# Pairing a minibinder with the strands of a polymer-forming cytoskeletal protein

An exposed β-strand poses a particular chemical problem. Its backbone offers hydrogen bonds that water can also satisfy, so a binder must align its own backbone closely and fit its side chains around the pairing. The site here was such a surface, on a polymer-forming cytoskeletal family protein from Bacteriovoracales. All structures and changes in binding were predicted, and none was measured.

Target sequence: MAEYIEIKQQEFSFFGKGSSITGKFNLRGTTRLSSSVEGELTMTDSSDLTIETEGQFLGTINCHNVEIHGRFSGKINATGKVTIFPSAFVKGELIARSINIGPGASVNINGHTLEK

Starting 84-residue minibinder: SSSLSPWETFIFDEEERKKYNLKLINVGPLKDKDGKVIKRLFLLINADDGSLTFPSDGDIPFNLQVKYLPDGTQIVRVRVKLLN

The two are predicted to dock like this:
């Protein structure tokens, strides 16, 4: 009997450096933003969202977990954890189950942590 | 009209971070009109990496400003919104 190791293709989105994109996005799979994005972004699964150091987002994000290394302004509705890294600049409203802020981050938010 | 607690300012240099390392810090408990405590906001500071955490602990809106001085001192200003 031949053993076959299935290599599954992962869903993935990457918004590359140097782009400026506006719109309404419904995404699945691990998503990384290294561009300037404005609008509404909804993660339709529980995959991780990352705003990379050179990325910035203006508008509304609906997600499970998000890591912010770059710039964010607007509203985040997270069903899980929001992690703000030392390089980040974050302004606006953050709703999450928990909010973690790394040393050095510039933060000016209205926060709200959900109980469950 | 909604009520906001006074701003509380926490100044965390290296010594203060160690003193409060991973201990729940209570931010202005929310009280009803009779003075009964109905909710509390907590924060944690990790002295090893300086991170701040607002854990899942009740349904409490808050305003937060975090600033770093060049020497690494954290200035954390926080206030809670009283529920009507």
């Amino acid at each position: 009997m031949a053993e076959y190791i299935e290599i599954k293709q992962q869903e993935f989105s990457f918004f590359g450096k140097g782009s400026s994109i506006t719109g309404k996005f419904n995404l699945r799979g691990t998503t990384r933003l290294s561009s300037s994005v404005e609008g509404e972004l909804t993660m339709t699964d529980s995959s991780d969202l990352t705003i990379e150091t050179e990325g910035q987002f203006l508008g509304t994000i609906n997600c499970h977990n998000v890591e912010i290394h770059g710039r964010f302004s607007g509203k985040i509705n997270a069903t899980g954890k929001v992690t703000i890294f030392p390089s980040a600049f974050v302004k606006g409203e953050l709703i999450a189950r928990s909010i973690n802020i790394g040393p050095g981050a510039s933060v000016n938010i209205n926060g709200h942590t959900l109980e469950k | 009209s909604s009520s906001l607690s006074p701003w509380e300012t926490f100044i965390f240099d290296e010594e203060e971070r160690k003193k409060y390392n991973l201990k729940l810090i209570n931010v202005g408990p929310l009280k009803d009109k009779d003075g009964k405590v109905i909710k509390r906001l907590f924060l944690l500071i990790n002295a090893d990496d300086g991170s701040l955490t607002f854990p899942s602990d009740g349904d409490i809106p808050f305003n937060l400003q975090v600033k770093y001085l060049p020497d690494g001192t954290q200035i954390v200003r926080v206030r809670v919104k009283l529920l009507n």

Initially, binder strand 4 paired through L52, F54 and S56 with target I101, I99 and R97. Binder strand 5 paired through F62, L64 and V66 with target G111, I109 and V107. Below, residues numbered under 80 belong to the binder, and higher numbers to the target. Each trial was compared with the baseline, the best design up to that point.

## Trial 1

Per the model, L52->H, P55->Y and Q74->M probably lowered affinity sharply, and no reliable complex emerged. L52 had hydrogen-bonded through its backbone to target N100 and I101, while P55 and Q74 only grazed the target. A polar ring at 52 may have disturbed the pairing, though it was not tested alone.

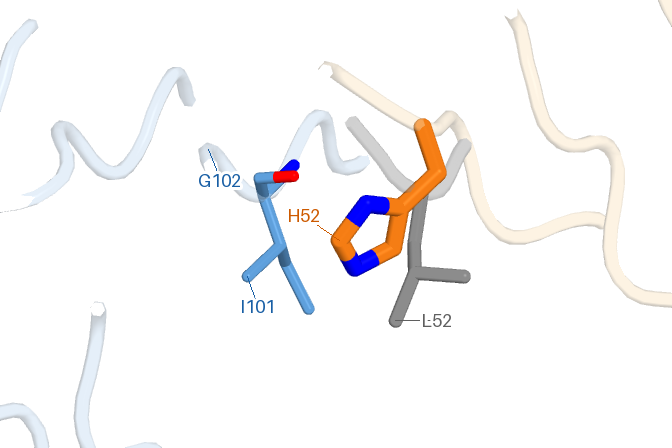
L52->H near target I101 and G102, with the old side chain gray, the new one orange and target residues blue. In every panel, a dashed line is a polar contact in that particular model; some don't hold up in repeat predictions, and the text doesn't count them.

## Trial 2

The variant with D49->N, L52->Y, D59->G and N63->Q behaved in the model as a severely compromised binder, with no dependable pose. D59 and N63 had hydrogen-bonded to target H112 and N110. Glycine has no side chain to offer and glutamine moves the amide outward, but the bulkier residue at 52 was also a suspect.

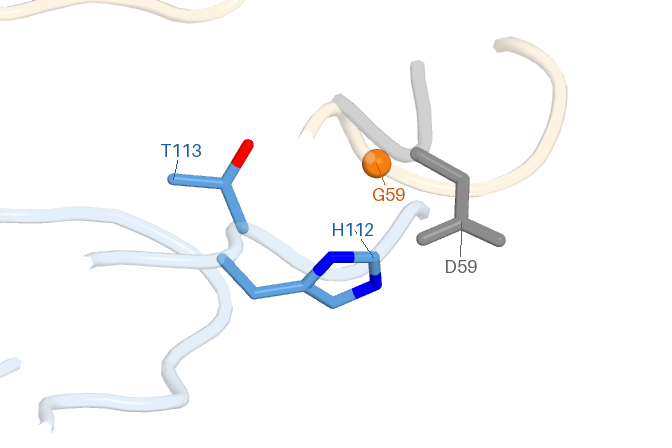
D59->G beside target H112 and T113.

## Trial 3

From what the model said, L52->Q, T53->Q, D59->N and V66->M likely diminished binding greatly. The binder could not be placed with confidence. T53 had hydrogen-bonded to target N100, and V66 had rested against V107. Both are β-branched residues that favor strands, so replacing them with flexible chains may have loosened the paired segments.

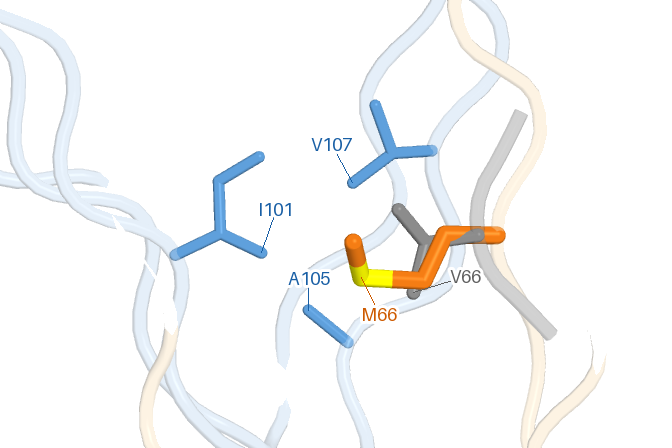
V66->M among target I101, A105 and V107.

## Trial 4

With F54->M, G58->F, P61->N and F62->S, the predicted complex seemed far more loosely bound, and its geometry was uncertain. F54 and F62 had paired with target I99 and G111, and F62 also lay against that glycine. Serine would cover little of this surface, one plausible cost among several.

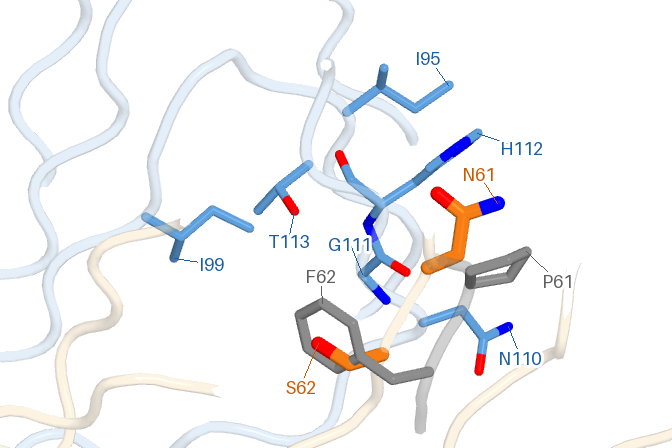
F62->S and P61->N, laid onto the baseline pose, near target I99 and N110 through T113.

## Trial 5

Under N21->D, F54->L and Y68->T, predicted affinity went up. Y68 had leaned on target P103 and G104, whereas T68 kept the G104 contact and hydrogen-bonded to its backbone. A short hydroxyl-bearing side chain plausibly suited this loop, although it was not tested alone.

L54 still paired with target I99, and position 21 stayed off the interface. Binder F62 gained contact with H112 and V66 with I101, while L64 lost its packing on V107. All three mutations entered the baseline.

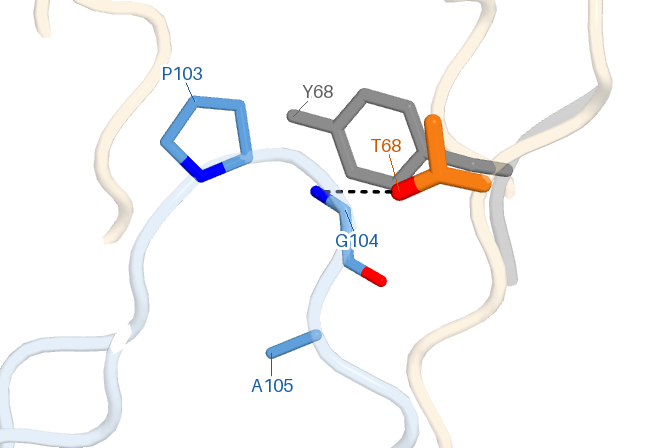
Y68->T beside target P103, G104 and A105.

## Trial 6

When D59->S, L64->Y, Q65->R and V66->P were made, predicted binding fell steeply and no credible pose remained. L64 and V66 had paired with target I109 and V107. Proline lacks an amide hydrogen and fits poorly within a strand, so it may have broken that pairing; tyrosine may also have crowded I109.

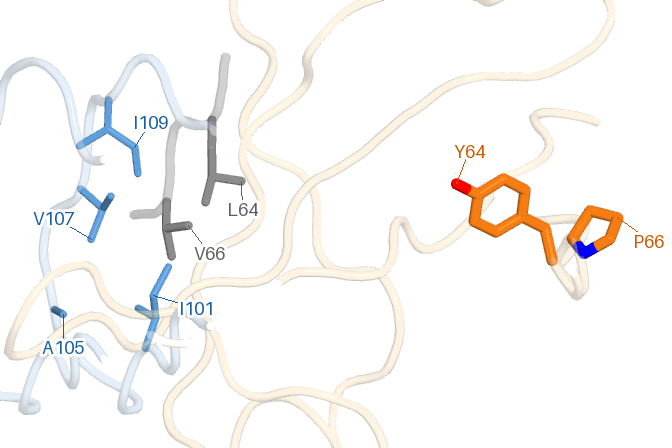
L64->Y and V66->P, laid onto the baseline pose, near target I101, A105, V107 and I109.

## Trial 7

Per the model, S51->F, L52->N, F62->M and V66->T probably cut affinity heavily, leaving the arrangement unresolved. F62 had covered target G111, H112 and T113, and V66 had touched I101 and V107. Losing the flat ring, or placing threonine's hydroxyl among those aliphatic groups, could have contributed.

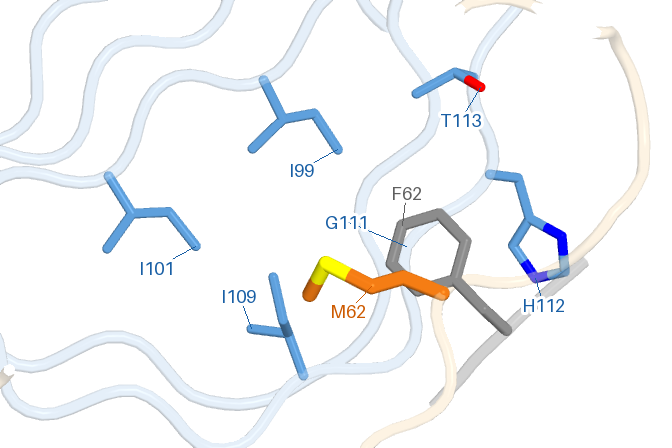
F62->M near target I99, I109 and G111 through T113.

## Trial 8

The variant with L22->G, L54->F, P55->Y and P61->K behaved as a greatly improved binder in the model. Restored F54 kept its pairing with target I99 and packed against I101. Y55 lay on S98 and K61 on H112, where the prolines had made only glancing contact. G22 stayed clear of the target.

Binder I60 gained a backbone hydrogen bond with target T113. D59 traded its H112 hydrogen bond for contact with L114, and V66 stopped packing on V107. Removing the prolines plausibly let both strands pair more regularly, though no mutation could be credited alone. P55->Y had also appeared in trial 1, so it was no guarantee. All four mutations were carried forward.

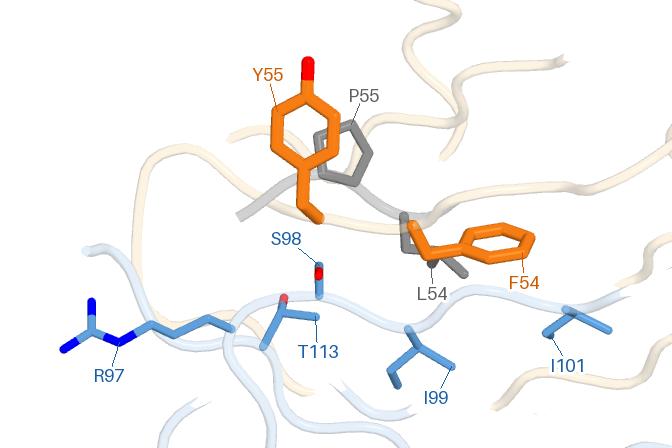
L54->F and P55->Y near target R97, S98, I99, I101 and T113.

## Trial 9

From what the model said, F10->Y, R17->L and L24->K likely had little effect on binding. None of these positions touched the target steadily, before or after. Elsewhere, binder S51 gained a hydrogen bond to target N100 and Q74 met P103, without evident benefit. The baseline was kept.

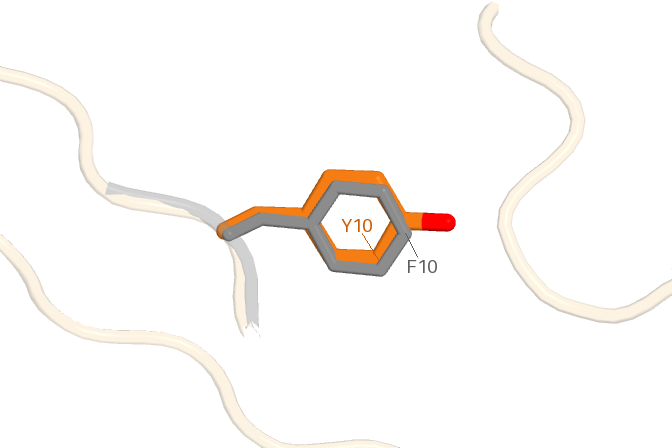
F10->Y, with no target residue close enough to draw.

## Trial 10

With I25->L, N46->D and D48->E, the modelled complex seemed about as tightly bound. These conservative mutations lay away from the interface, which probably explained their tolerance. They were not adopted.

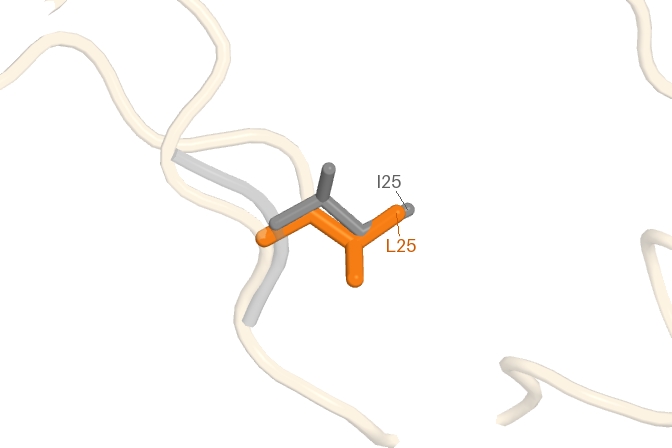
I25->L, with no target residue in drawing range.

## Trial 11

Under D48->S, Y55->I, K61->P and T68->F, predicted affinity dropped sharply. I55 still touched target S98, but P61 scarcely reached H112. F68 spread over P103, G104 and A105 while forfeiting the hydrogen bond to G104. Binder D59 shifted from L114 back to H112, and position 48 stayed out of contact. Broader coverage of the loop evidently did not offset the other changes.

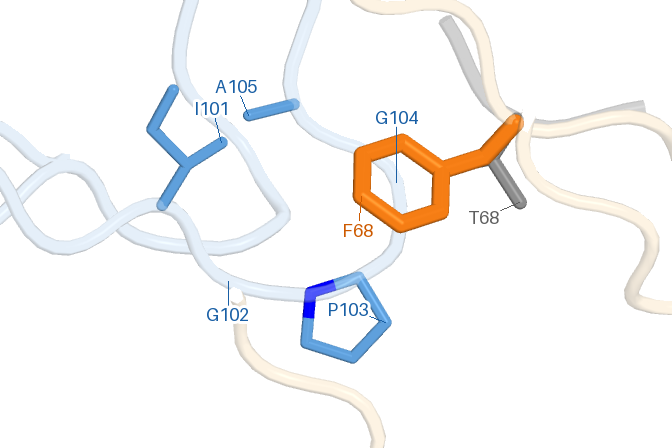
T68->F beside target I101 through A105.

## Trial 12

When D59->F, K61->Y, Q65->H and Q74->I were made, predicted binding went down markedly. F59 added target H112 to its L114 contact, Y61 stayed on H112, and H65 gained packing and a hydrogen bond with N108. Position 74 still only brushed P103. These apparently richer contacts did not explain the loss.

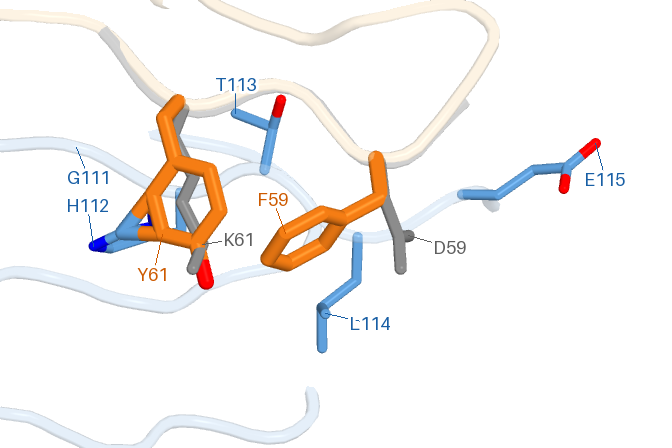
D59->F and K61->Y along target G111 through E115.

## Trial 13

Per the model, L4->Y, E14->K and E16->K probably left affinity about unchanged. None made lasting target contact, which suggested that even charge reversals were tolerated on this helix. The baseline stood.

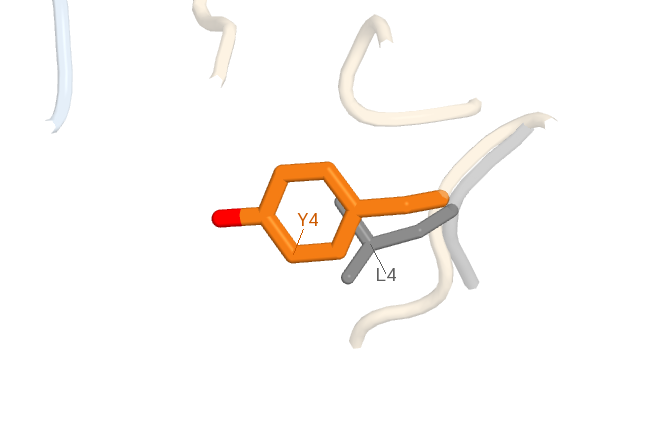
L4->Y, with no target residue near enough to show.

## Trial 14

The variant with E14->K, Y55->F and K61->R behaved in the model as roughly equivalent to the baseline, and was not adopted. F55 packed on target S98 as tyrosine had, suggesting that the hydroxyl was dispensable. R61, another long cationic side chain, kept the H112 contact. Position 14 remained off the interface.

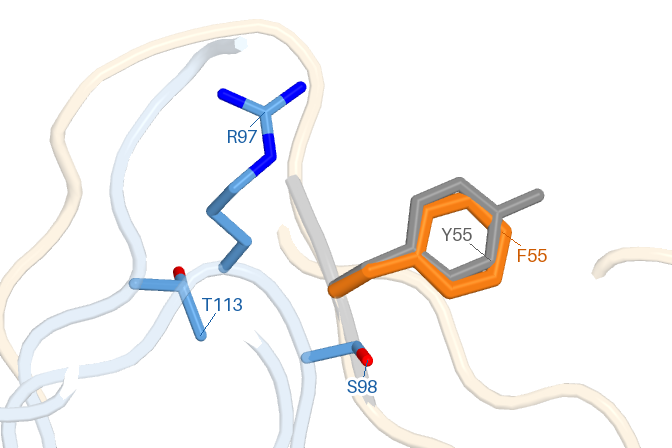
Y55->F near target R97, S98 and T113.

## Trial 15

From what the model said, L52->F, D57->R, D59->M and F62->H likely weakened binding severely, and no trustworthy pose was found. L52 had paired with target I101, and D59 had touched L114. Histidine kept a ring at 62, but a smaller, more polar one that may have suited G111 through T113 less well.

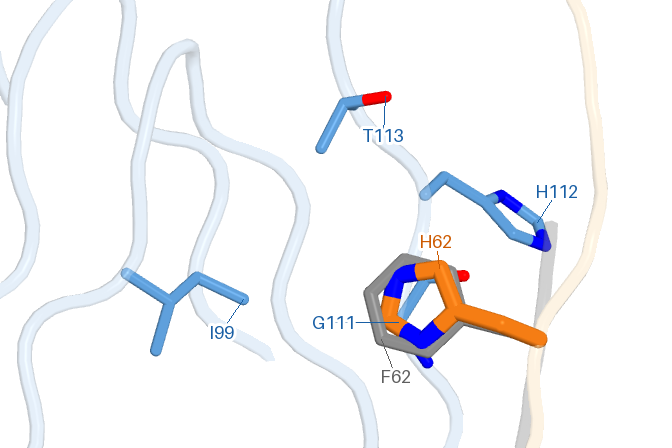
F62->H near target I99, G111, H112 and T113.

## Trial 16

With I60->V, K61->P and Q65->N, the predicted complex seemed more loosely bound. V60 kept its pairing with target T113 and added another hydrogen bond to it, P61 still touched H112, and position 65 remained marginal. The contacts revealed no clear cause, though proline's backbone constraint was again a candidate.

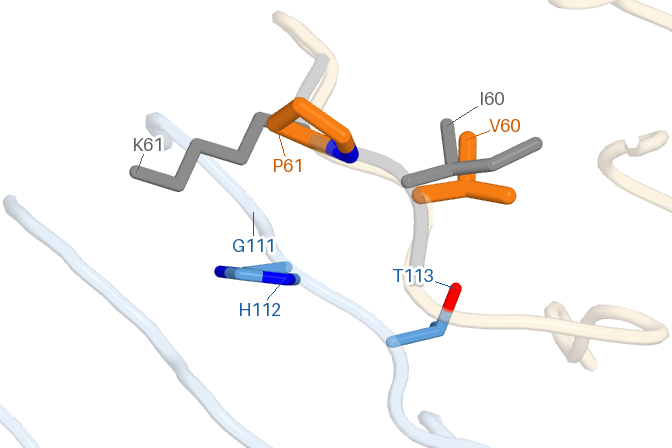
I60->V and K61->P beside target G111, H112 and T113.

## Trial 17

Under S56->F, D57->N and T68->I, predicted affinity fell steeply, with no convincing placement of the binder. S56 and T68 had hydrogen-bonded to target T113 and G104. Both replacements removed a hydroxyl and added bulk, which may have left those partners unsatisfied.

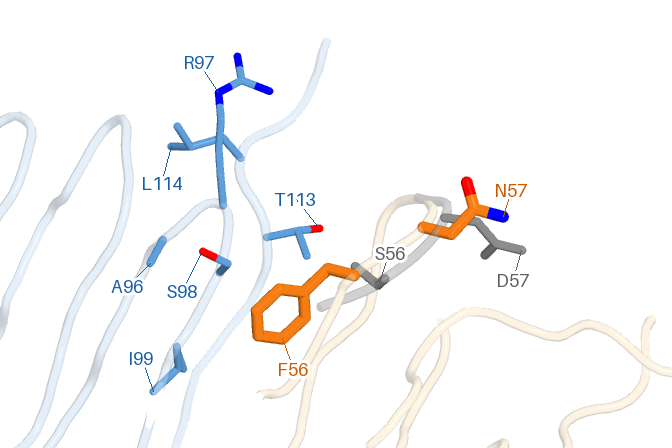
S56->F and D57->N near target A96 through I99, T113 and L114.

## Trial 18

When I25->R, Y55->V, I60->V and T68->F were made, predicted binding declined sharply. V55 still met target S98, V60 still paired with T113, and R25 stayed out of contact. F68 touched P103 and G104 without threonine's hydrogen bond, and binder D59 lost L114. As in trial 11, the ring at 55 and the hydroxyl at 68 disappeared together, so their effects could not be separated.

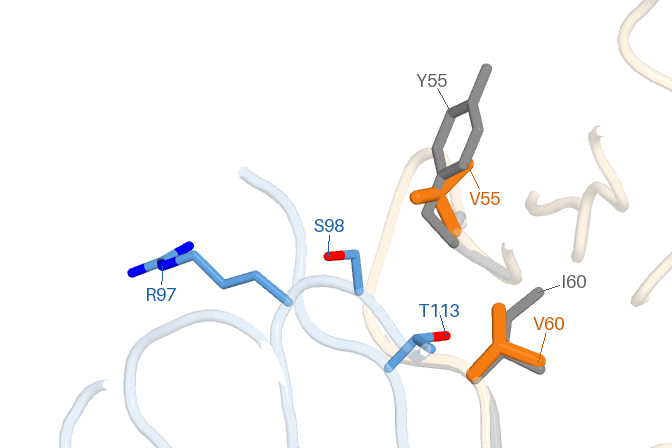
Y55->V and I60->V near target R97, S98 and T113.

## Trial 19

Per the model, D57->R, G58->Q and L64->W probably reduced affinity greatly, and the pose became unreliable. L64 had paired with and packed against target I109, where tryptophan may have been too large. Positions 57 and 58 had hardly touched the target, but losing glycine could have strained the binder's loop.

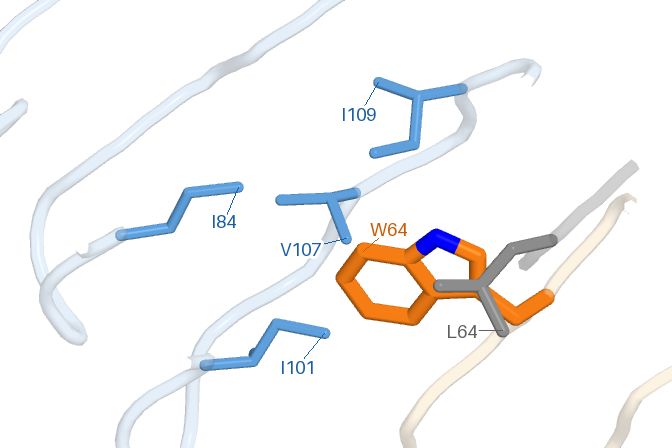
L64->W among target I84, I101, V107 and I109.

## The final design and what the target wants

The best design came from trial 8. It carried N21->D, L22->G, P55->Y, P61->K and Y68->T, with F54 restored. It was predicted to bind far better than the start, with a confidently modelled interface.

Final sequence: SSSLSPWETFIFDEEERKKYDGKLINVGPLKDKDGKVIKRLFLLINADDGSLTFYSDGDIKFNLQVKTLPDGTQIVRVRVKLLN

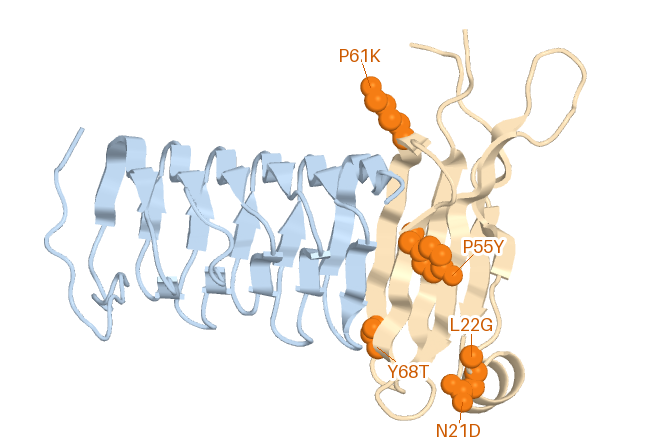
The whole final complex, with the target pale blue, the binder pale orange and side chains that differ from the start as orange spheres.

The predictions favored two well-paired binder strands. Positions 52 and 54 paired with target I101 and I99, while 60, 62, 64 and 66 paired with T113, G111, I109 and V107. The preferred side chains were hydrophobic: leucine at 52 and 64, phenylalanine at 54 and 62, isoleucine at 60 and valine at 66.

Around this core, they favored an aromatic ring at 55 over target S98, lysine or arginine at 61 against H112, and aspartate at 59 beside L114. Small polar residues supplied hydrogen bonds: binder T53 to target N100, S56 to T113, N63 to N110 and T68 to G104.

Because mutations came in groups, these preferences remained inferences. The predictions argued against proline in the paired strands, bulky nonpolar residues at 56 or 68, and replacing L52, F62, L64 or V66. Distant positions offered latitude, while extra contacts alone did not ensure stronger predicted binding.